# A minibinder against a Streptomyces anti-sigma factor antagonist

The starting design is a 66-residue minibinder that lays its second and third helices across a mostly helical face of the target, an anti-sigma factor antagonist from Streptomyces. All structures and binding effects described here are computed, and none is measured.

Target: MTVEITPDGTVAVGGEIDSAGAPRLYRSLRAALALHPEGVRLDLGGVTFCDCAGLRALLTARSAWLARAARVARRRSPGGHPALTPGTPLLLGPTSPRMARLLRLTGTEGLFLPPRAGRDQ

Starting binder: PDLEDLSDEELDRLMEPFRRAILASISRSDDPREKQAVSDFFKFVAKTSRRKAILRNIYRHLRAAQ

Folding the sequences together gives this model.
């Protein structure tokens, strides 16, 4: 499994993502989001297989970013309800057929797509 | 409706048609690793303390895709 963080804010992953590679994927996603706090683009076009450990790494990195964003928003508006539409910290780019099918079968694909106006409040 | 206000039972009821569609798709899969990955993911969701939040997000996306 390969993971590369490009200067433009793309995280490119190749090969099979399993329990052996998932911790490194997670750390790479956290590092990329630290460098690009607005979000990063996922290039999963080279992913030949992904299991539950790989999917959990994506979800956990996303959840960590959202928790941080909500904390920052509360500091800017103390005592008020933050009226933020959360961004998409891990935005899907190229995606292999097998990776795309896993995301569809688990119902998680939309977590990595841009929010639709007026529906994700 | 506000999905954050749903009980676990109400959310499970809303998810049922999508669960049936997912099970049908998995039953047609020729790839045992894919079947295992999907099965393990939903076992993880069932055991996590964030079950309701994860299912709410999955349901919101699946509803919007229809």
């Amino acid at each position: 499994m390969t993971v590369e963080i490009t200067p433009d804010g793309t995280v490119a992953v190749g090969g099979e993502i399993d329990s052996a590679g998932a911790p490194r994927l997670y750390r790479s996603l956290r590092a990329a989001l630290a460098l690009h706090p607005e979000g990063v683009r996922l290039d999963l076009g080279g992913v030949t297989f992904c299991d539950c450990a790989g999917l959990r790494a994506l979800l956990t990195a996303r959840s960590a970013w959202l928790a941080r964003a909500a904390r920052v928003a509360r500091r800017r508006s103390p005592g008020g309800h933050p009226a933020l539409t959360p961004g998409t910290p891990l935005l899907l780019g190229p995606t292999s057929p097998r990776m795309a099918r896993l995301l569809r079968l688990t119902g998680t694909e939309g977590l990595f797509l841009p929010p639709r106006a007026g529906r994700d409040q | 409706p506000d999905l954050e206000d749903l009980s676990d039972e109400e959310l499970d009821r809303l998810m049922e048609p999508f669960r049936r569609a997912i099970l049908a798709s998995i039953s047609r899969s020729d790839d045992p690793r894919e079947k295992q990955a999907v099965s393990d993911f939903f076992k993880f969701v069932a055991k996590t303390s964030r079950r309701k939040a994860i299912l709410r997000n999955i349901y919101r996306h699946l509803r919007a895709a229809q």

The binder's second helix runs from the target's R101 and L105 to its C52 and R56, while the third follows target residues G107 to L111. Each mutant is made from, and compared with, the best design so far, called the working design. Substitutions are always in the binder.

## Along the second and third helices

What does F44→M/S49→P/H61→Y do? It ranks better and becomes the working design. M44 keeps the phenylalanine's contact with target R56 and adds C52. Y61 gives up a hydrogen bond to the backbone of target G110 for one to E109, and also reaches G107. P49 makes no lasting contact. Either the flexible methionine or the longer aromatic side chain could explain the gain.

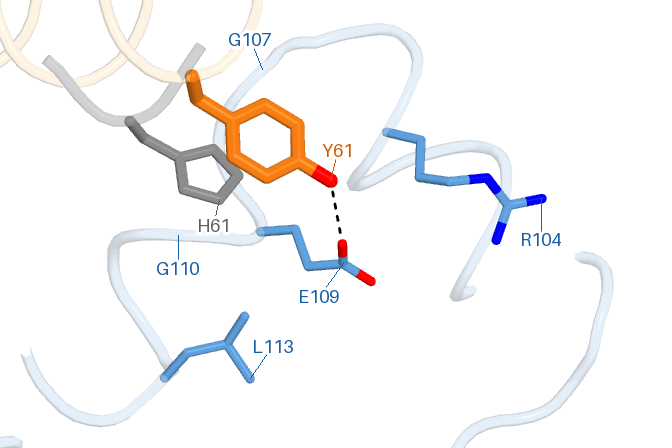
H61→Y near target G107, E109 and G110, with the old side chain gray, the new one orange and target residues blue. Only one of the repeated predictions is pictured each time, with dashes for its possible hydrogen bonds; a bond that most other predictions lack is treated as absent in the text.

How does F41→D/I58→R fare? It ranks far worse, with no reliable placement on the target. F41 normally nestles among target L55, L59, T106 and T108, and I58 lies against G107 and T108. Charged groups in these sheltered places would probably lose water without finding compensating partners.

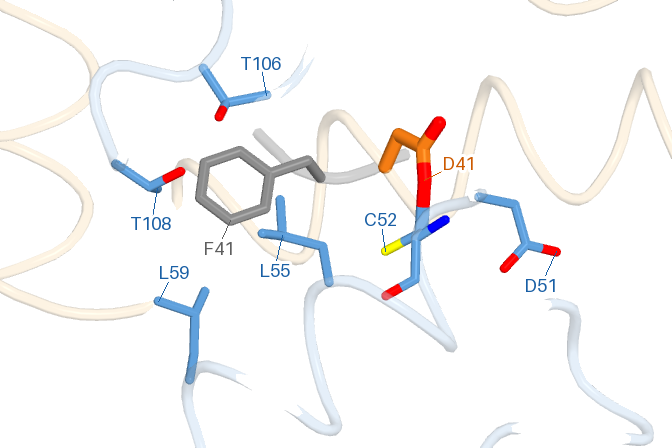
F41→D among target L55, L59, T106 and T108.

What comes of A37→M/R60→K? This mutant ranks worse. A37 touches only target D51, whereas methionine also reaches C52, L55 and T106. K60 sheds the arginine's like-charge approach to target R119 and grazes D120. However, F41 loses target L59, and Y61 loses G107 and its hydrogen bond to E109, so the added bulk may unsettle existing contacts.

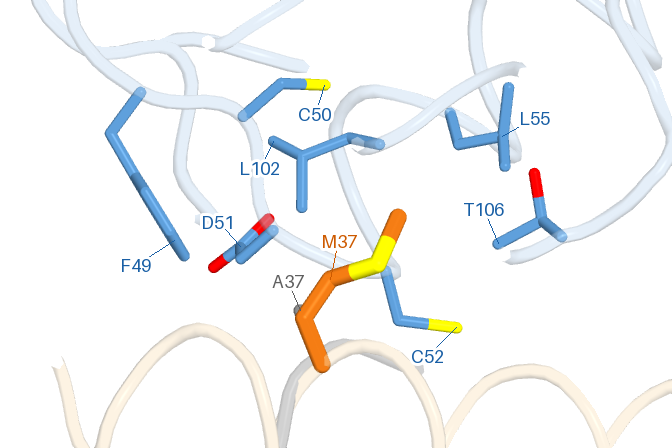
A37→M beside target D51, C52, L55 and T106.

## Charged and polar positions around the rim

What happens with R33→K/N57→E? The ranking is far worse, and the binding geometry becomes uncertain. R33 ordinarily forms a salt bridge with target E16 and leans on F49, while N57 touches L111. Lysine keeps the charge but lacks arginine's flat, hydrogen-bonding tip, and glutamate brings a charge toward a leucine. Either could be responsible.

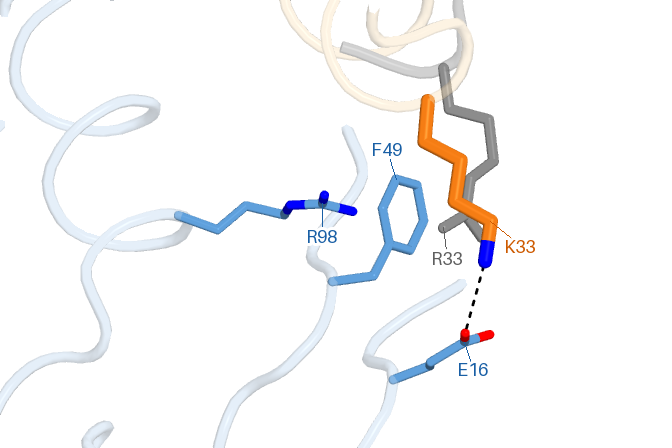
R33→K near target E16, F49 and R98.

And E34→D/R60→Y? It too ranks far worse, without a trustworthy model of the complex. E34 pairs with target R101 and rests against L105, and the shorter aspartate may be unable to do both. The tyrosine, which removes a like charge near target R119, could also contribute.

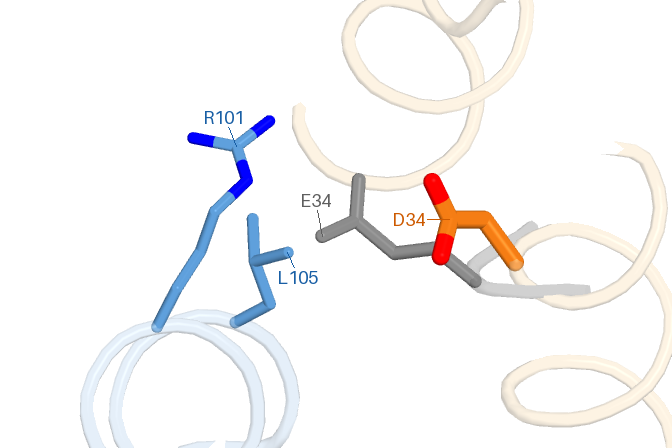
E34→D, laid onto the earlier design's pose, with target R101 and L105.

Where does R50→D/A53→E land? It ranks far better and is carried forward. Neither original residue has a stable partner. Now D50 hydrogen-bonds to target S63 and E53 forms a salt bridge with R62, although F42 slips off T106. Acidic side chains plausibly suit this arginine-bearing edge, but their separate shares of the gain are unknown.

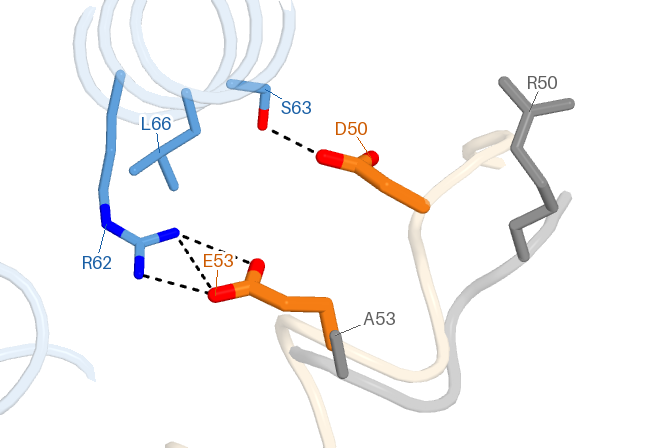
A53→E and R50→D facing target R62, S63 and L66.

## The first helix and its neighbors

What is the effect of E16→R/R28→G? The mutant ranks better, and both substitutions stay. Neither binder position engages the target consistently, before or after. F42 regains target T106, but direct contacts leave the improvement largely unexplained.

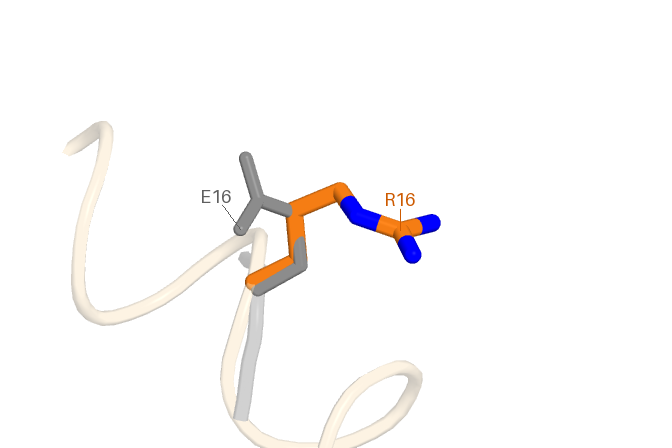
Binder E16→R, with no target residue close enough to draw.

How does R33→A/F41→T compare? It ranks far worse. A33 still touches target F49 but cannot pair with E16, and T41 keeps L55 and T106 while losing L59 and T108. The binder shifts: M44 reaches target L59 and D50 trades S63 for R62 and L111, while N57 leaves L111 and I58 leaves T108. The smaller side chains seem to hold the second helix less securely.

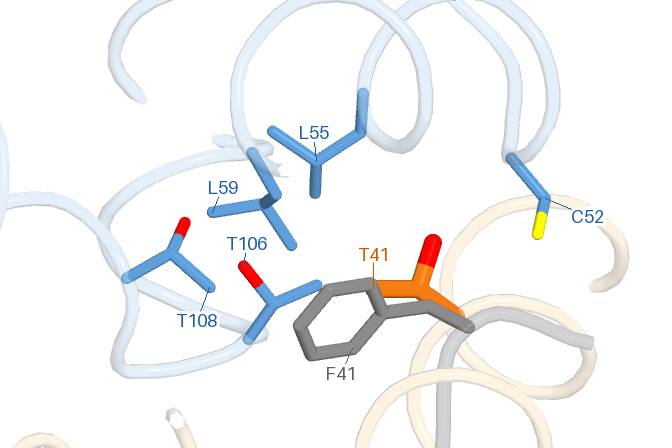
F41→T with target L55, L59, T106 and T108.

What about I22→L/I26→W/R33→V? This combination ranks far worse and yields no dependable binding position. Both isoleucines touch target L105 in the working design. Leucine changes the branching and tryptophan adds much bulk, which may spoil that fit. Valine also rules out the salt bridge to target E16, so the cause remains open.

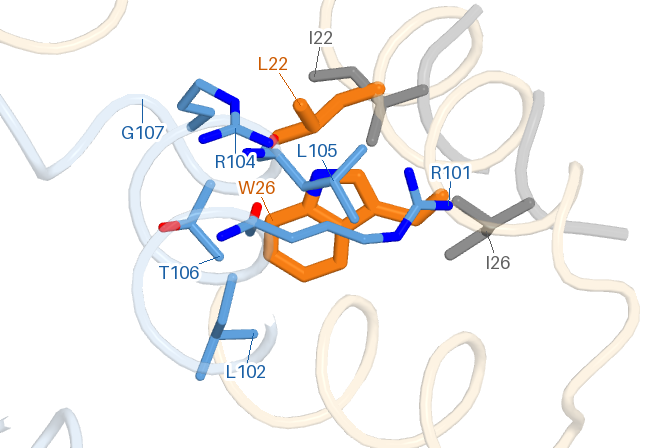
I26→W and I22→L, laid onto the earlier design's pose, near target R101 and L105.

## Around target residues 101 to 111

What follows from E34→W/Y61→K? The mutant ranks far worse, and its place on the target is unresolved. Tryptophan cannot replace E34's salt bridge to target R101. Y61 by now lies against target R104, G107 and E109. Lysine might pair with E109, but it has no ring and would bring positive charge near R104.

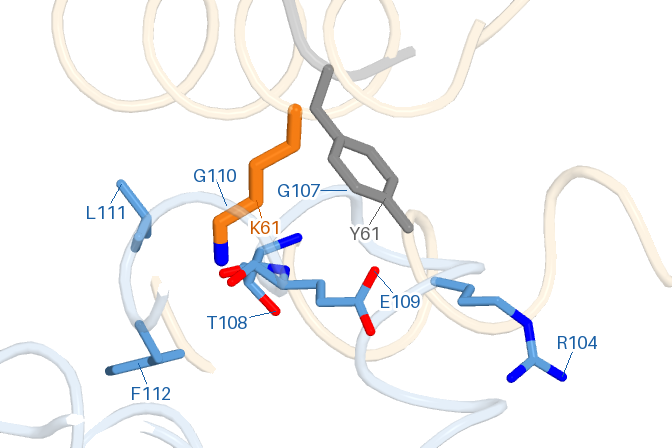
Y61→K, laid onto the earlier design's pose, with target R104, G107 and E109.

How does I58→L/Y61→H turn out? It ranks far worse. L58 keeps target G107 but swaps T108 for T106, and H61 holds none of the tyrosine's contacts. N57 and L62 lose their partners, while E53 and I54 meet target L111 and D50 pairs with R62. The third helix appears to sit differently, and the new contacts evidently do not compensate.

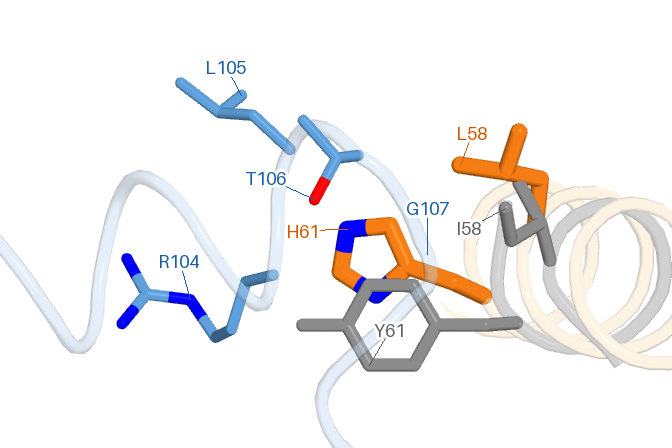
I58→L and Y61→H, with the old binder laid onto the new pose, near target R104 to G107.

## The loop and the third helix

What does T48→V/L55→T bring? It ranks better and becomes the working design. Neither binder position makes a persistent contact with the target in either form. An effect on the binder's own shape is possible, but the contacts offer no explanation.

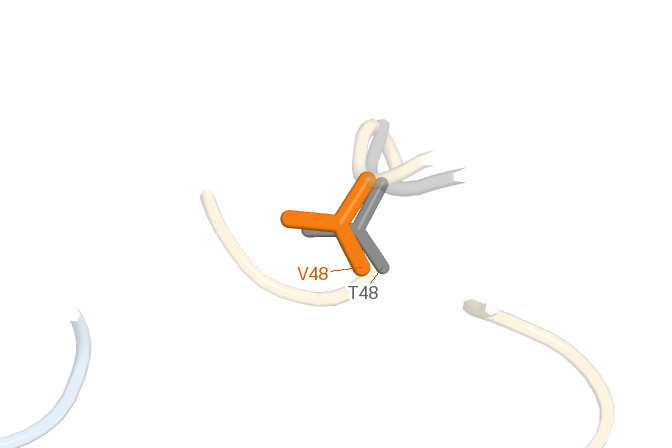
T48→V, with no target residue close enough to draw.

Where does D50→E/I58→L rank? It comes out far worse. The longer E50 pairs with target R62 instead of hydrogen-bonding to S63, and L58 exchanges T108 for L105. D30 gains a salt bridge to target R98, but I26 and E34 both lose L105. Leucine again misses T108, suggesting that isoleucine's branching matters, though E50 may share the blame.

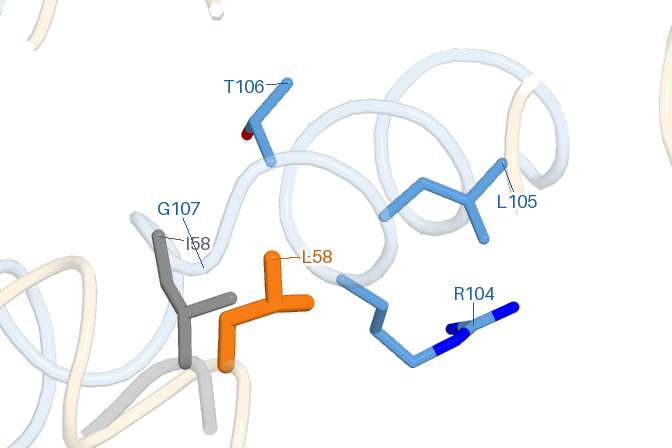
I58→L, with the old binder laid onto the new pose, near target L105, T106 and G107.

## The center of the interface and its flanks

What results from E34→Q/F41→M/L62→K? It ranks far worse, with no convincing docked arrangement. Glutamine removes the charge that pairs with target R101, methionine replaces the ring between L55 and L59, and lysine puts a charge where leucine covers G107. Any of these could be costly.

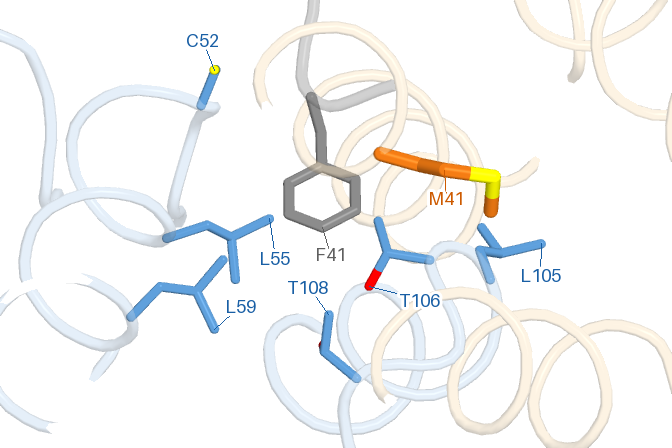
F41→M, laid onto the earlier design's pose, among target L55, L59, T106 and T108.

How does I22→T/I58→L/Y61→Q do? The ranking is far worse. T22 only brushes target L105, L58 retains just G107, and Q61 replaces the tyrosine's contacts with a hydrogen bond to the backbone of R104. N57 and L62 again lose their partners. D50, E53 and I54 gain contacts, but these apparently cannot offset the lost nonpolar surface.

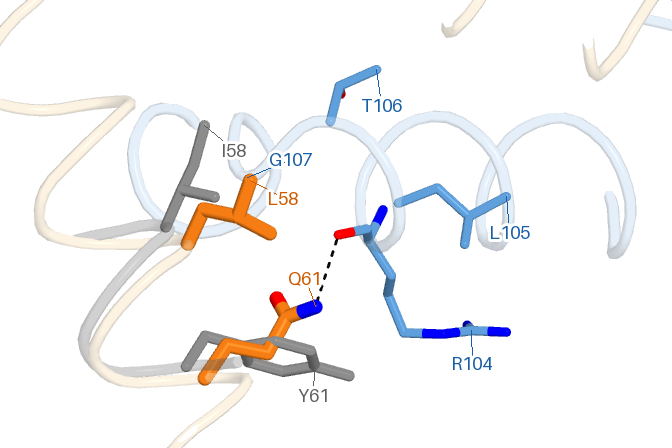
Y61→Q and I58→L, with the old binder laid onto the new pose, near target R104 to G107.

And F41→W/I58→V? This mutant ranks far worse. W41 keeps the phenylalanine's partners, adds target C52 and hydrogen-bonds to the backbone of T106. Yet V58 only skims the target, E34 loses L105, F42 loses T106, and D50 trades S63 for R62 and L111. The larger ring may displace its neighbors, or valine may simply be too short.

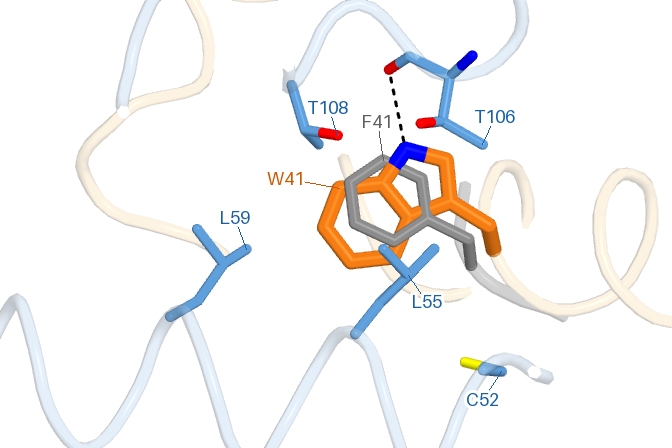
F41→W among target C52, L55, L59, T106 and T108.

## What the target asks of a binder

The best design carries E16→R/R28→G/F44→M/T48→V/S49→P/R50→D/A53→E/L55→T/H61→Y. It ranks far better than the start, and its predicted interface is confident.

Final binder: PDLEDLSDEELDRLMRPFRRAILASISGSDDPREKQAVSDFFKMVAKVPDRKEITRNIYRYLRAAQ

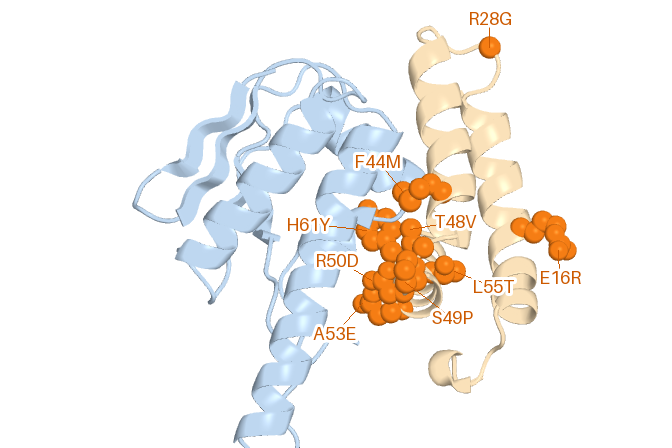
The final complex, with the target pale blue, the binder pale orange and side chains that differ from the start as orange spheres.

The predictions favor a closely fitted nonpolar center: F41 among target L55, L59, T106 and T108, I58 against G107 and T108, and I22, I26 and V38 around L105. A small A37, a flexible M44 by target C52 and R56, and L62 over G107 flank it. At 61 they favor tyrosine, which offers a ring and a hydrogen bond to target E109.

Around the rim, they favor matched polar partners: R33 for target E16, E34 for R101, D50 for S63 and E53 for R62. The acidic pair at 50 and 53 brings the largest predicted gain.

They disfavor charge in the center and changes of size or branching at 41 and 58. Every mutant altering binder position 33, 34, 41 or 58 ranks far worse, even with similar replacements, although each also carries another substitution. Extra contacts are best avoided when they come at the expense of those already seating the helices.